Interviewer: The target is the addiction module antidote protein from Ferrovum myxofaciens, possibly just one domain of it. What chemical problem does the chosen site pose?

Designer: It is a mixed surface. Greasy side chains (proline, phenylalanine, isoleucine, methionine, leucine) sit beside charged arginine and aspartate, with glycines between them that offer little but backbone. A binder has to cover the greasy parts without stranding the charges.

Interviewer: Here are the two chains, numbered sequentially from the first residue shown.
Target sequence: MKDRAHDEAMAEMFRDDPGYAIQLLNSILEDGDQSELLITLRQMTKAFGGVQTVAETAHLSTTQLYRTLSPEGNPVLSSLSAILKAMGLRLAVQSVQTPHAHA
Starting nanobody: QVQLQESGGGLVQAGGSLRLSCAASGSIEDLFRIGWYRQAPGKLRELVAAIYIVDFINYADSVKGRFTISRDNAKNTVYLQMNSLKAEDTAVYYCNAYEIGIVNAENYWGQGTQVTVSS

Structure prediction before any mutation:
């Protein structure tokens, strides 16, 4: 399917430049929408933790993980936190006083 | 800020083994990724093996089953065990560390160590 081929390409790009992936995710949190956020997280699970391992850490099946990170998904905060933690990441809050200079 | 020093390269016959070491000047436990790249003459630098912060390990397809990456956090050292070496494994091998902070990301490279596999 086109979505999976694109996800594979993005995951390869993220493996090569993890900072770019995190910068992109943060940019989506600033200016994007939830469907973009979830798709990017799906691509990051492929890149950094493997879909099986991330699903296990989040206590989801791989099918449930894909559904949670679909454009129509709406994960509860605990699920989002577990998915990020499985990739070595966590949510952080920053002031919106000034634009970030770089990733 | 993090300095990386590779060792263990050299000349080896096909089918042989080498173990590369990468000593870091600081803690490797909190690095987002640490691992090995290689570059053969006339080719682009390519990932060989990497350990991510949550112990996820990624290998290039060409080395799976032959190479093993490991680390010793107490010694701040990463190892690449290379078995069943082939002529196509001939390259300069670089240690690479990728540090991610809230504000920036930093990529650190060693000077490289030559691995030459003779027929």

Designer: Binding verdicts here all come from a computed interface score, and the structures are modelled too; nothing is measured. In the starting model, the binder's CDR1 and CDR3 meet the target around Arg15 to Ile22, while its CDR2 lies over the target's Phe48 and Met87.

Interviewer: Begin with F56L + V103S. What do those two binder residues do beforehand?

Designer: Phe56, in CDR2, packs against the target's Phe48 and Gly49. Val103, in CDR3, has no steady contact. The predicted effect of the double mutant is negative, and the starting design stays the current lead. The model finds no reliable pose, so there are no new contacts to read. Leucine is greasy but lacks an aromatic ring, which may matter beside Phe48, though the pair doesn't separate the two mutations.

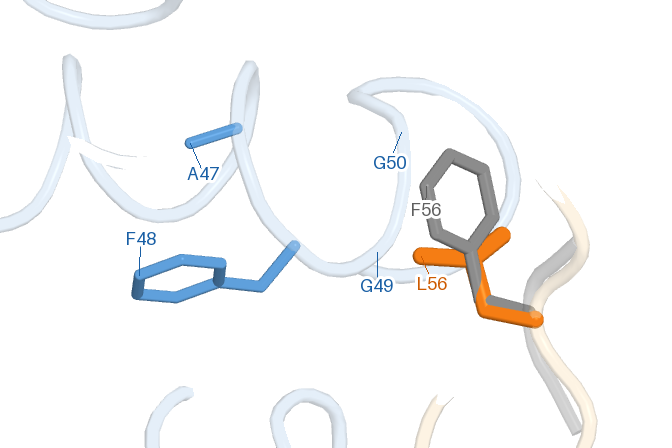
Close-up of F56L modelled onto the earlier pose, near the target's Ala47, Phe48, Gly49 and Gly50, with the old side chain gray, the new one orange and the target blue. Here and below, any dashes link polar atoms that lie close in one sampled model; the text follows the consensus of the predictions, so the two can differ.

Interviewer: Now Val103 alone, as V103Y. Can a large aromatic find something to hold there?

Designer: Val103 starts without a steady target contact. The predicted effect is neutral, so the current lead stands. Tyr103 finds no steady partner either, which suggests that size alone gains little here.

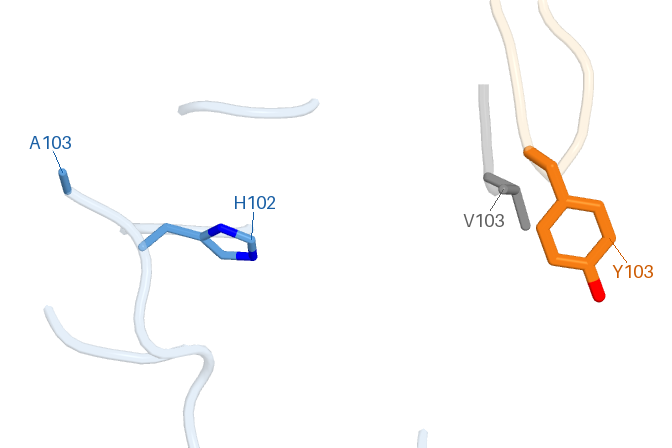
Close-up of V103Y, with the target's His102 and Ala103.

Interviewer: R33Y + N104S touches CDR1 and CDR3. What is at stake?

Designer: The side chain of the binder's Arg33 hydrogen-bonds to the backbone of the target's Arg15; Asn104 holds nothing steadily. This mutant's predicted effect is negative, and it is dropped. Its placement is too uncertain to show new contacts. Tyrosine gives up arginine's positive charge near the target's Asp16 and Asp17, a possible reason, but the mutations came together.

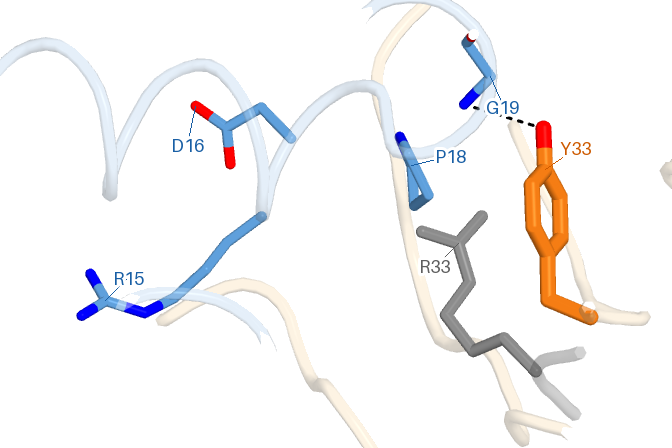
Close-up of R33Y, with the target's Arg15, Asp16, Pro18 and Gly19.

Interviewer: What if R33Y comes with different partners: R33Y + V54Y + N104Y?

Designer: Arg33 has the same bond to lose, Val54 in CDR2 packs on the target's Met87, and Asn104 is still idle. Again the predicted effect is negative, with no trustworthy pose, and the current lead is unchanged. R33Y has now appeared in two failing sets, which is suggestive. The bulk of Tyr54 could equally be at fault.

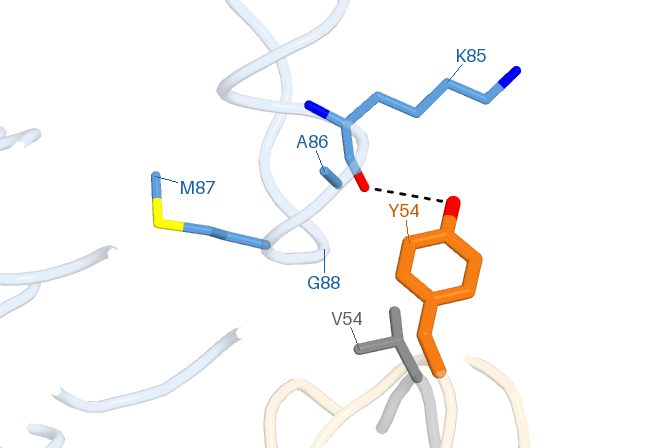
Close-up of V54Y, with the target's Lys85, Ala86, Met87 and Gly88.

Interviewer: Y52L + F56L + Y98R changes three aromatic residues at once. What do they hold?

Designer: Tyr52 packs on the target's Phe48, and Phe56 on Phe48 and Gly49. Tyr98, in CDR3, packs on Pro18 and hydrogen-bonds to Asp17 and to the backbone of Gly19. The predicted effect is negative, so the mutant is not kept. No dependable pose emerges. Losing three aromatic rings from a greasy interface probably hurts, but the shares can't be divided.

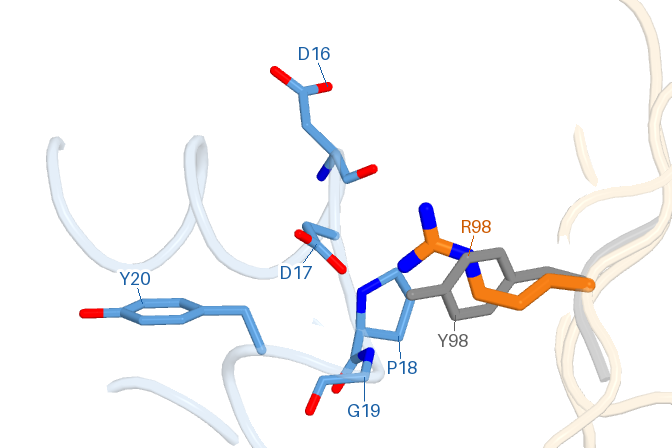
Close-up of Y98R modelled onto the earlier pose, with the target's Asp16, Asp17, Pro18, Gly19 and Tyr20.

Interviewer: A single mutation next: F32N, in CDR1.

Designer: Phe32 packs on the target's Pro18 and Phe48. Swapping it has a negative predicted effect, and this time no other mutation shares the blame. The model can't place the mutant with confidence. Asparagine is small and polar, so it likely makes a poor substitute against two greasy residues.

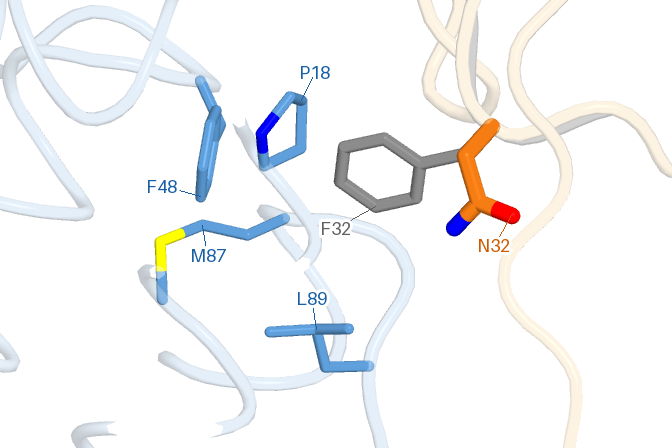
Close-up of F32N modelled onto the earlier pose, with the target's Pro18, Phe48, Met87 and Leu89.

Interviewer: N58E + I100P + N104Y puts an acid in CDR2, near the target's Arg15. Does opposite charge help?

Designer: Asn58 only grazes Arg15 beforehand, Ile100 packs on Pro18 and Ile22, and Asn104 has no steady contact. The set's predicted effect is negative, and the current lead remains. With no firm pose, whether Glu58 ever meets Arg15 is unknown. Proline restricts the backbone and may disturb CDR3, but nothing here isolates it.

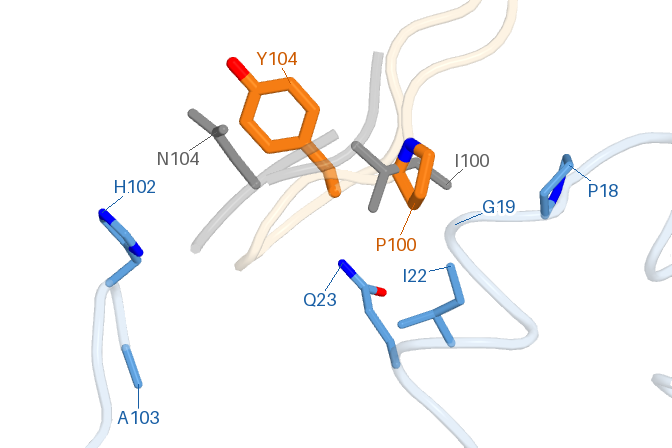
Close-up of I100P and N104Y, with the target's Pro18, Gly19, Ile22, Gln23, His102 and Ala103.

Interviewer: Y98H + I100V looks gentler. Both replacements keep something of the original.

Designer: Tyr98 makes its two hydrogen bonds and packs on Pro18; Ile100 packs on Pro18 and Ile22. Even so, the predicted effect is negative, and the mutant is set aside. The pose is unreliable, and the contacts don't say which mutation matters.

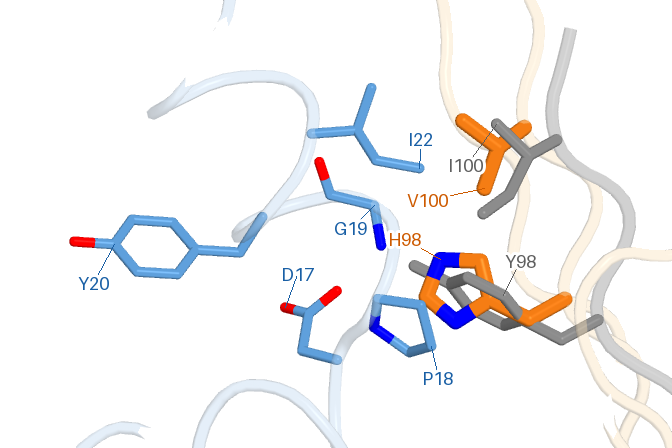
Close-up of Y98H and I100V, with the target's Asp17, Pro18, Gly19, Tyr20 and Ile22.

Interviewer: And I53T + V54E + Y98F, where Phe98 keeps the ring but loses the hydroxyl?

Designer: Ile53 brushes the target's Met87 and Gly88, Val54 packs on Met87, and Tyr98 has the contacts just described. The predicted effect is negative once more, without a usable pose. A charged Glu54 facing greasy Met87 is a plausible culprit. The set can't show whether the hydroxyl matters.

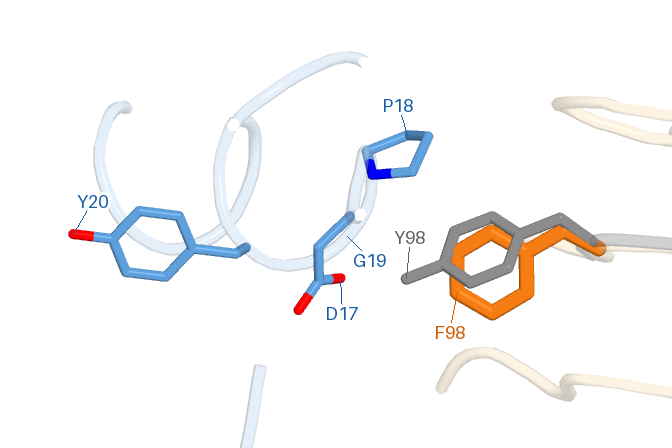
Close-up of Y98F modelled onto the earlier pose, with the target's Asp17, Pro18, Gly19 and Tyr20.

Interviewer: V54T + N58H stays within CDR2. What changes?

Designer: Val54 packs on Met87, and Asn58 just grazes Arg15. The predicted effect is strongly positive, and this double mutant becomes the current lead. Thr54 still packs on Met87, while His58 now packs on Arg15. Elsewhere, Arg33 also packs on Pro18, and Tyr52 hydrogen-bonds to the backbone of Ala47. Histidine's larger ring may cover Arg15 better, though the pair shares the credit.

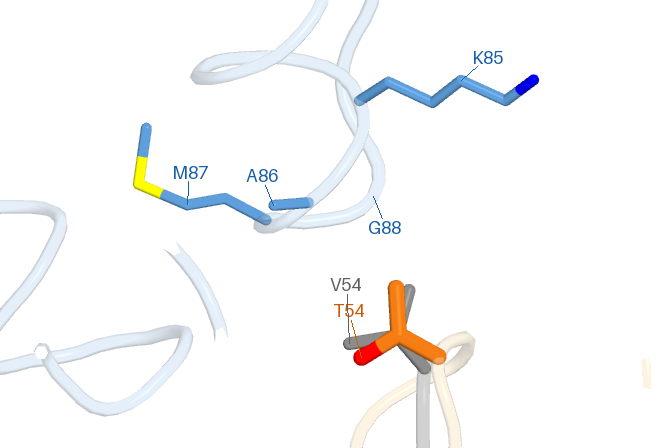
Close-up of V54T, with the target's Lys85, Ala86, Met87 and Gly88.

Interviewer: On that lead, Y52V + V103T. What does Tyr52 hold now?

Designer: It packs on the target's Phe48 and bonds to Ala47's backbone, while Val103 lightly touches Gln94. The predicted effect is strongly negative, so the current lead stays. Val52 merely skims Phe48 and Met87, and Thr103 has no steady contact. A new hydrogen bond from the binder's Tyr37 to Asp16 doesn't compensate. Valine has neither ring nor hydroxyl, the likelier loss given how little Val103 was doing.

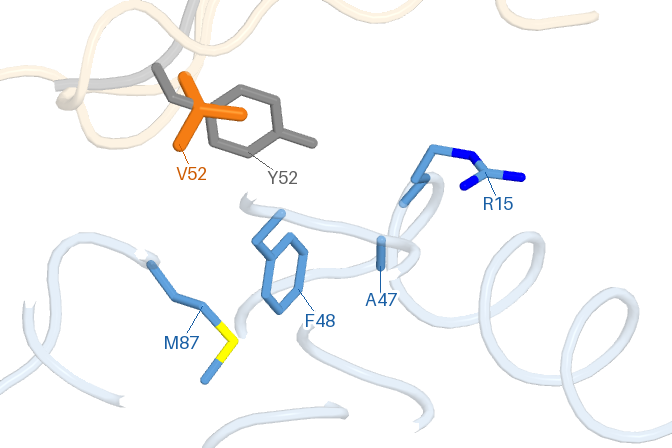
Close-up of Y52V, with the target's Arg15, Ala47, Phe48 and Met87.

Interviewer: H58Y + V103N trades one ring for another at position 58.

Designer: His58 packs on Arg15, and Val103 has that light touch on Gln94. The predicted effect is neutral, and the lead is kept. Tyr58 packs on Arg15 just as His58 did, and Asn103 holds nothing steadily. Tyr37 gains a bond to Asp16 as Phe32 loses its packing on Leu89. Either ring seems able to cover Arg15.

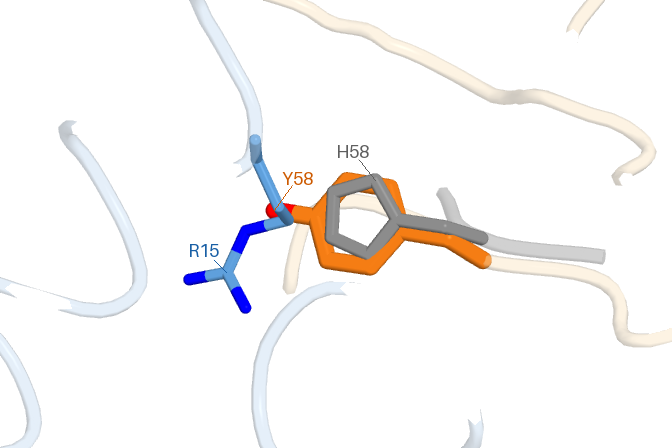
Close-up of H58Y, with the target's Arg15.

Interviewer: F56R + I100V puts a positive charge in the middle of CDR2.

Designer: In this lead, Phe56 packs on Phe48, Gly49 and Gly50, and Ile100 packs on Ile22. The predicted effect is strongly negative, and the mutant goes no further. No confident placement survives. A charged Arg56 probably suits Phe48 badly, and the target's Lys46 lies nearby with the same charge, but I100V came along too.

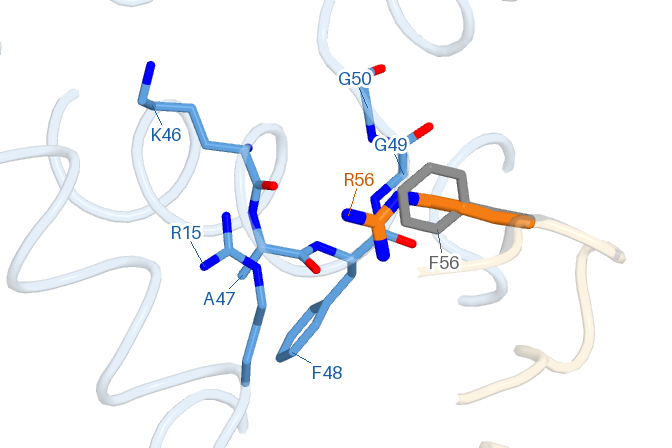
Close-up of F56R modelled onto the earlier pose, with the target's Arg15, Lys46, Ala47, Phe48, Gly49 and Gly50.

Interviewer: Back to position 98, with Y98L alone. Leucine can't make the tyrosine's hydrogen bond.

Designer: Tyr98 bonds to Asp17 and packs on Pro18 at this point. The predicted effect is positive, and Y98L joins the current lead. Leu98 packs on Pro18 and Gly19, and the backbone of the binder's Ile102 now bonds to Gln94. Phe32 loses Pro18, and Phe56 loses Gly50. A compact greasy side chain apparently suits this spot, even without the bond to Asp17.

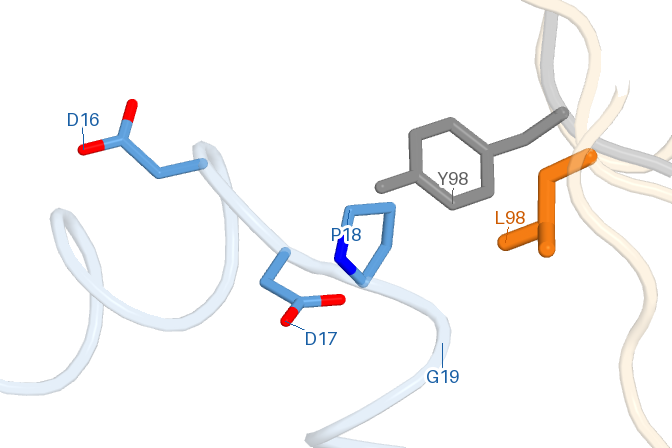
Close-up of Y98L, with the target's Asp16, Asp17, Pro18 and Gly19.

Interviewer: I100V + N104S + A105V, all in CDR3. What are the old contacts?

Designer: Ile100 packs on Ile22, Asn104 has nothing steady, and Ala105 barely reaches Gly19. The predicted effect is positive, so all three are carried forward. Val100 keeps Ile22, Ser104 stays idle, and Val105 packs on Gly19 and Gln23. Phe32 also reaches Ile22, and Tyr37 packs on Asp16. Valine's extra bulk over alanine may explain the new packing at 105, but the gain belongs to the set.

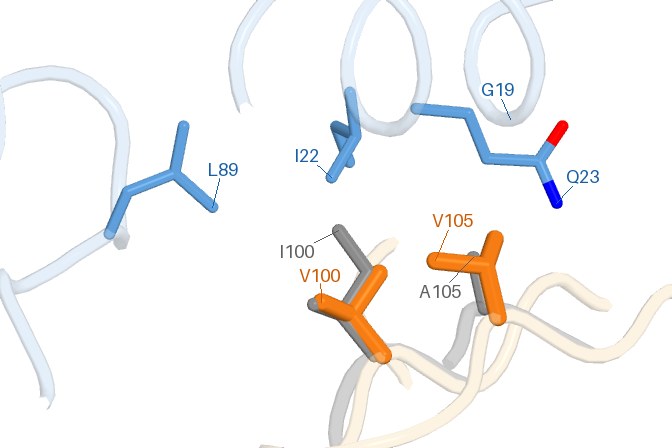
Close-up of I100V and A105V, with the target's Gly19, Ile22, Gln23 and Leu89.

Interviewer: R33D returns to CDR1, alone, and reverses the charge.

Designer: Arg33 bonds to the backbone of Arg15 and packs on Pro18. The predicted effect is strongly negative, and the lead is unchanged. The model offers no confident pose. Asp33 would bring a negative charge near the target's Asp16 and Asp17, so repulsion is a reasonable inference.

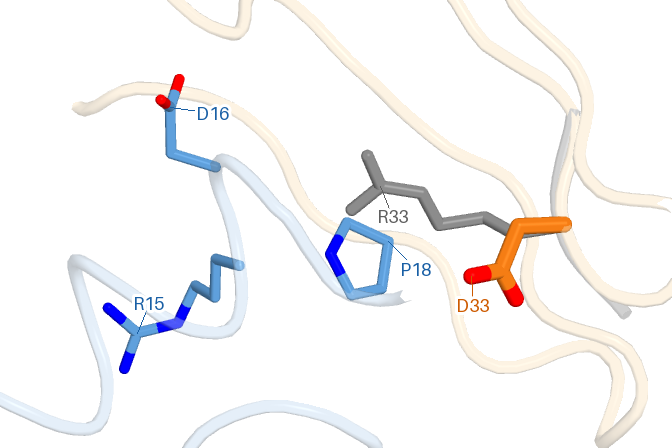
Close-up of R33D modelled onto the earlier pose, with the target's Arg15, Asp16 and Pro18.

Interviewer: Which design stands at the end?

Designer: The one carrying V54T + N58H + Y98L + I100V + N104S + A105V. Its predicted effect relative to the start is strongly positive, with a confident modelled interface.
Final design: QVQLQESGGGLVQAGGSLRLSCAASGSIEDLFRIGWYRQAPGKLRELVAAIYITDFIHYADSVKGRFTISRDNAKNTVYLQMNSLKAEDTAVYYCNALEVGIVSVENYWGQGTQVTVSS

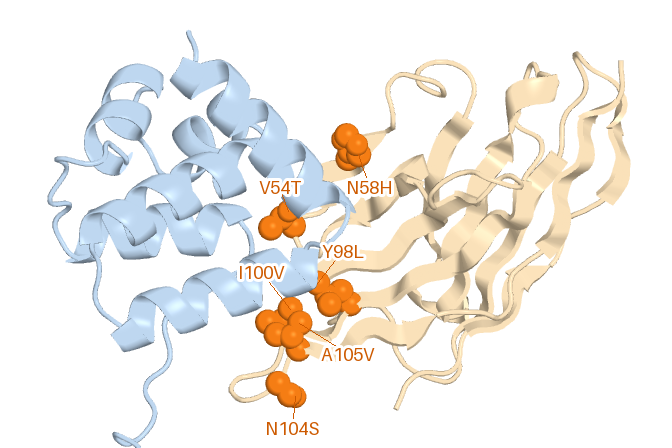
The whole final complex, with the target pale blue, the binder pale orange and the side chains that differ from the start shown as orange spheres.

Interviewer: So what does this target want from a binder?

Designer: The predictions favor a greasy, largely aromatic core. Phe32 is the clearest case, since its loss was tested alone. Tyr52 and Phe56 both cover the target's Phe48, and every set that replaced either scored worse, though always with companions. At position 33 they favor arginine: aspartate fails alone, and tyrosine fails in two sets.

Around the edge, a ring at 58, histidine or tyrosine, covers Arg15. Threonine at 54 keeps Met87 covered, while tyrosine and glutamate there appear only in failing sets. At 98, leucine against Pro18 and Gly19 is the one replacement that helps; arginine, histidine and phenylalanine all came in losing combinations, on an earlier lead. Valine works at 100 against Ile22 and at 105 against Gly19 and Gln23, within one winning set. Position 103 offers little: none of its four replacements gains a steady contact or accompanies an improvement.

What to avoid is polar or charged side chains facing Phe48, and a negative charge at 33. Whether any of these designs binds in reality remains unknown.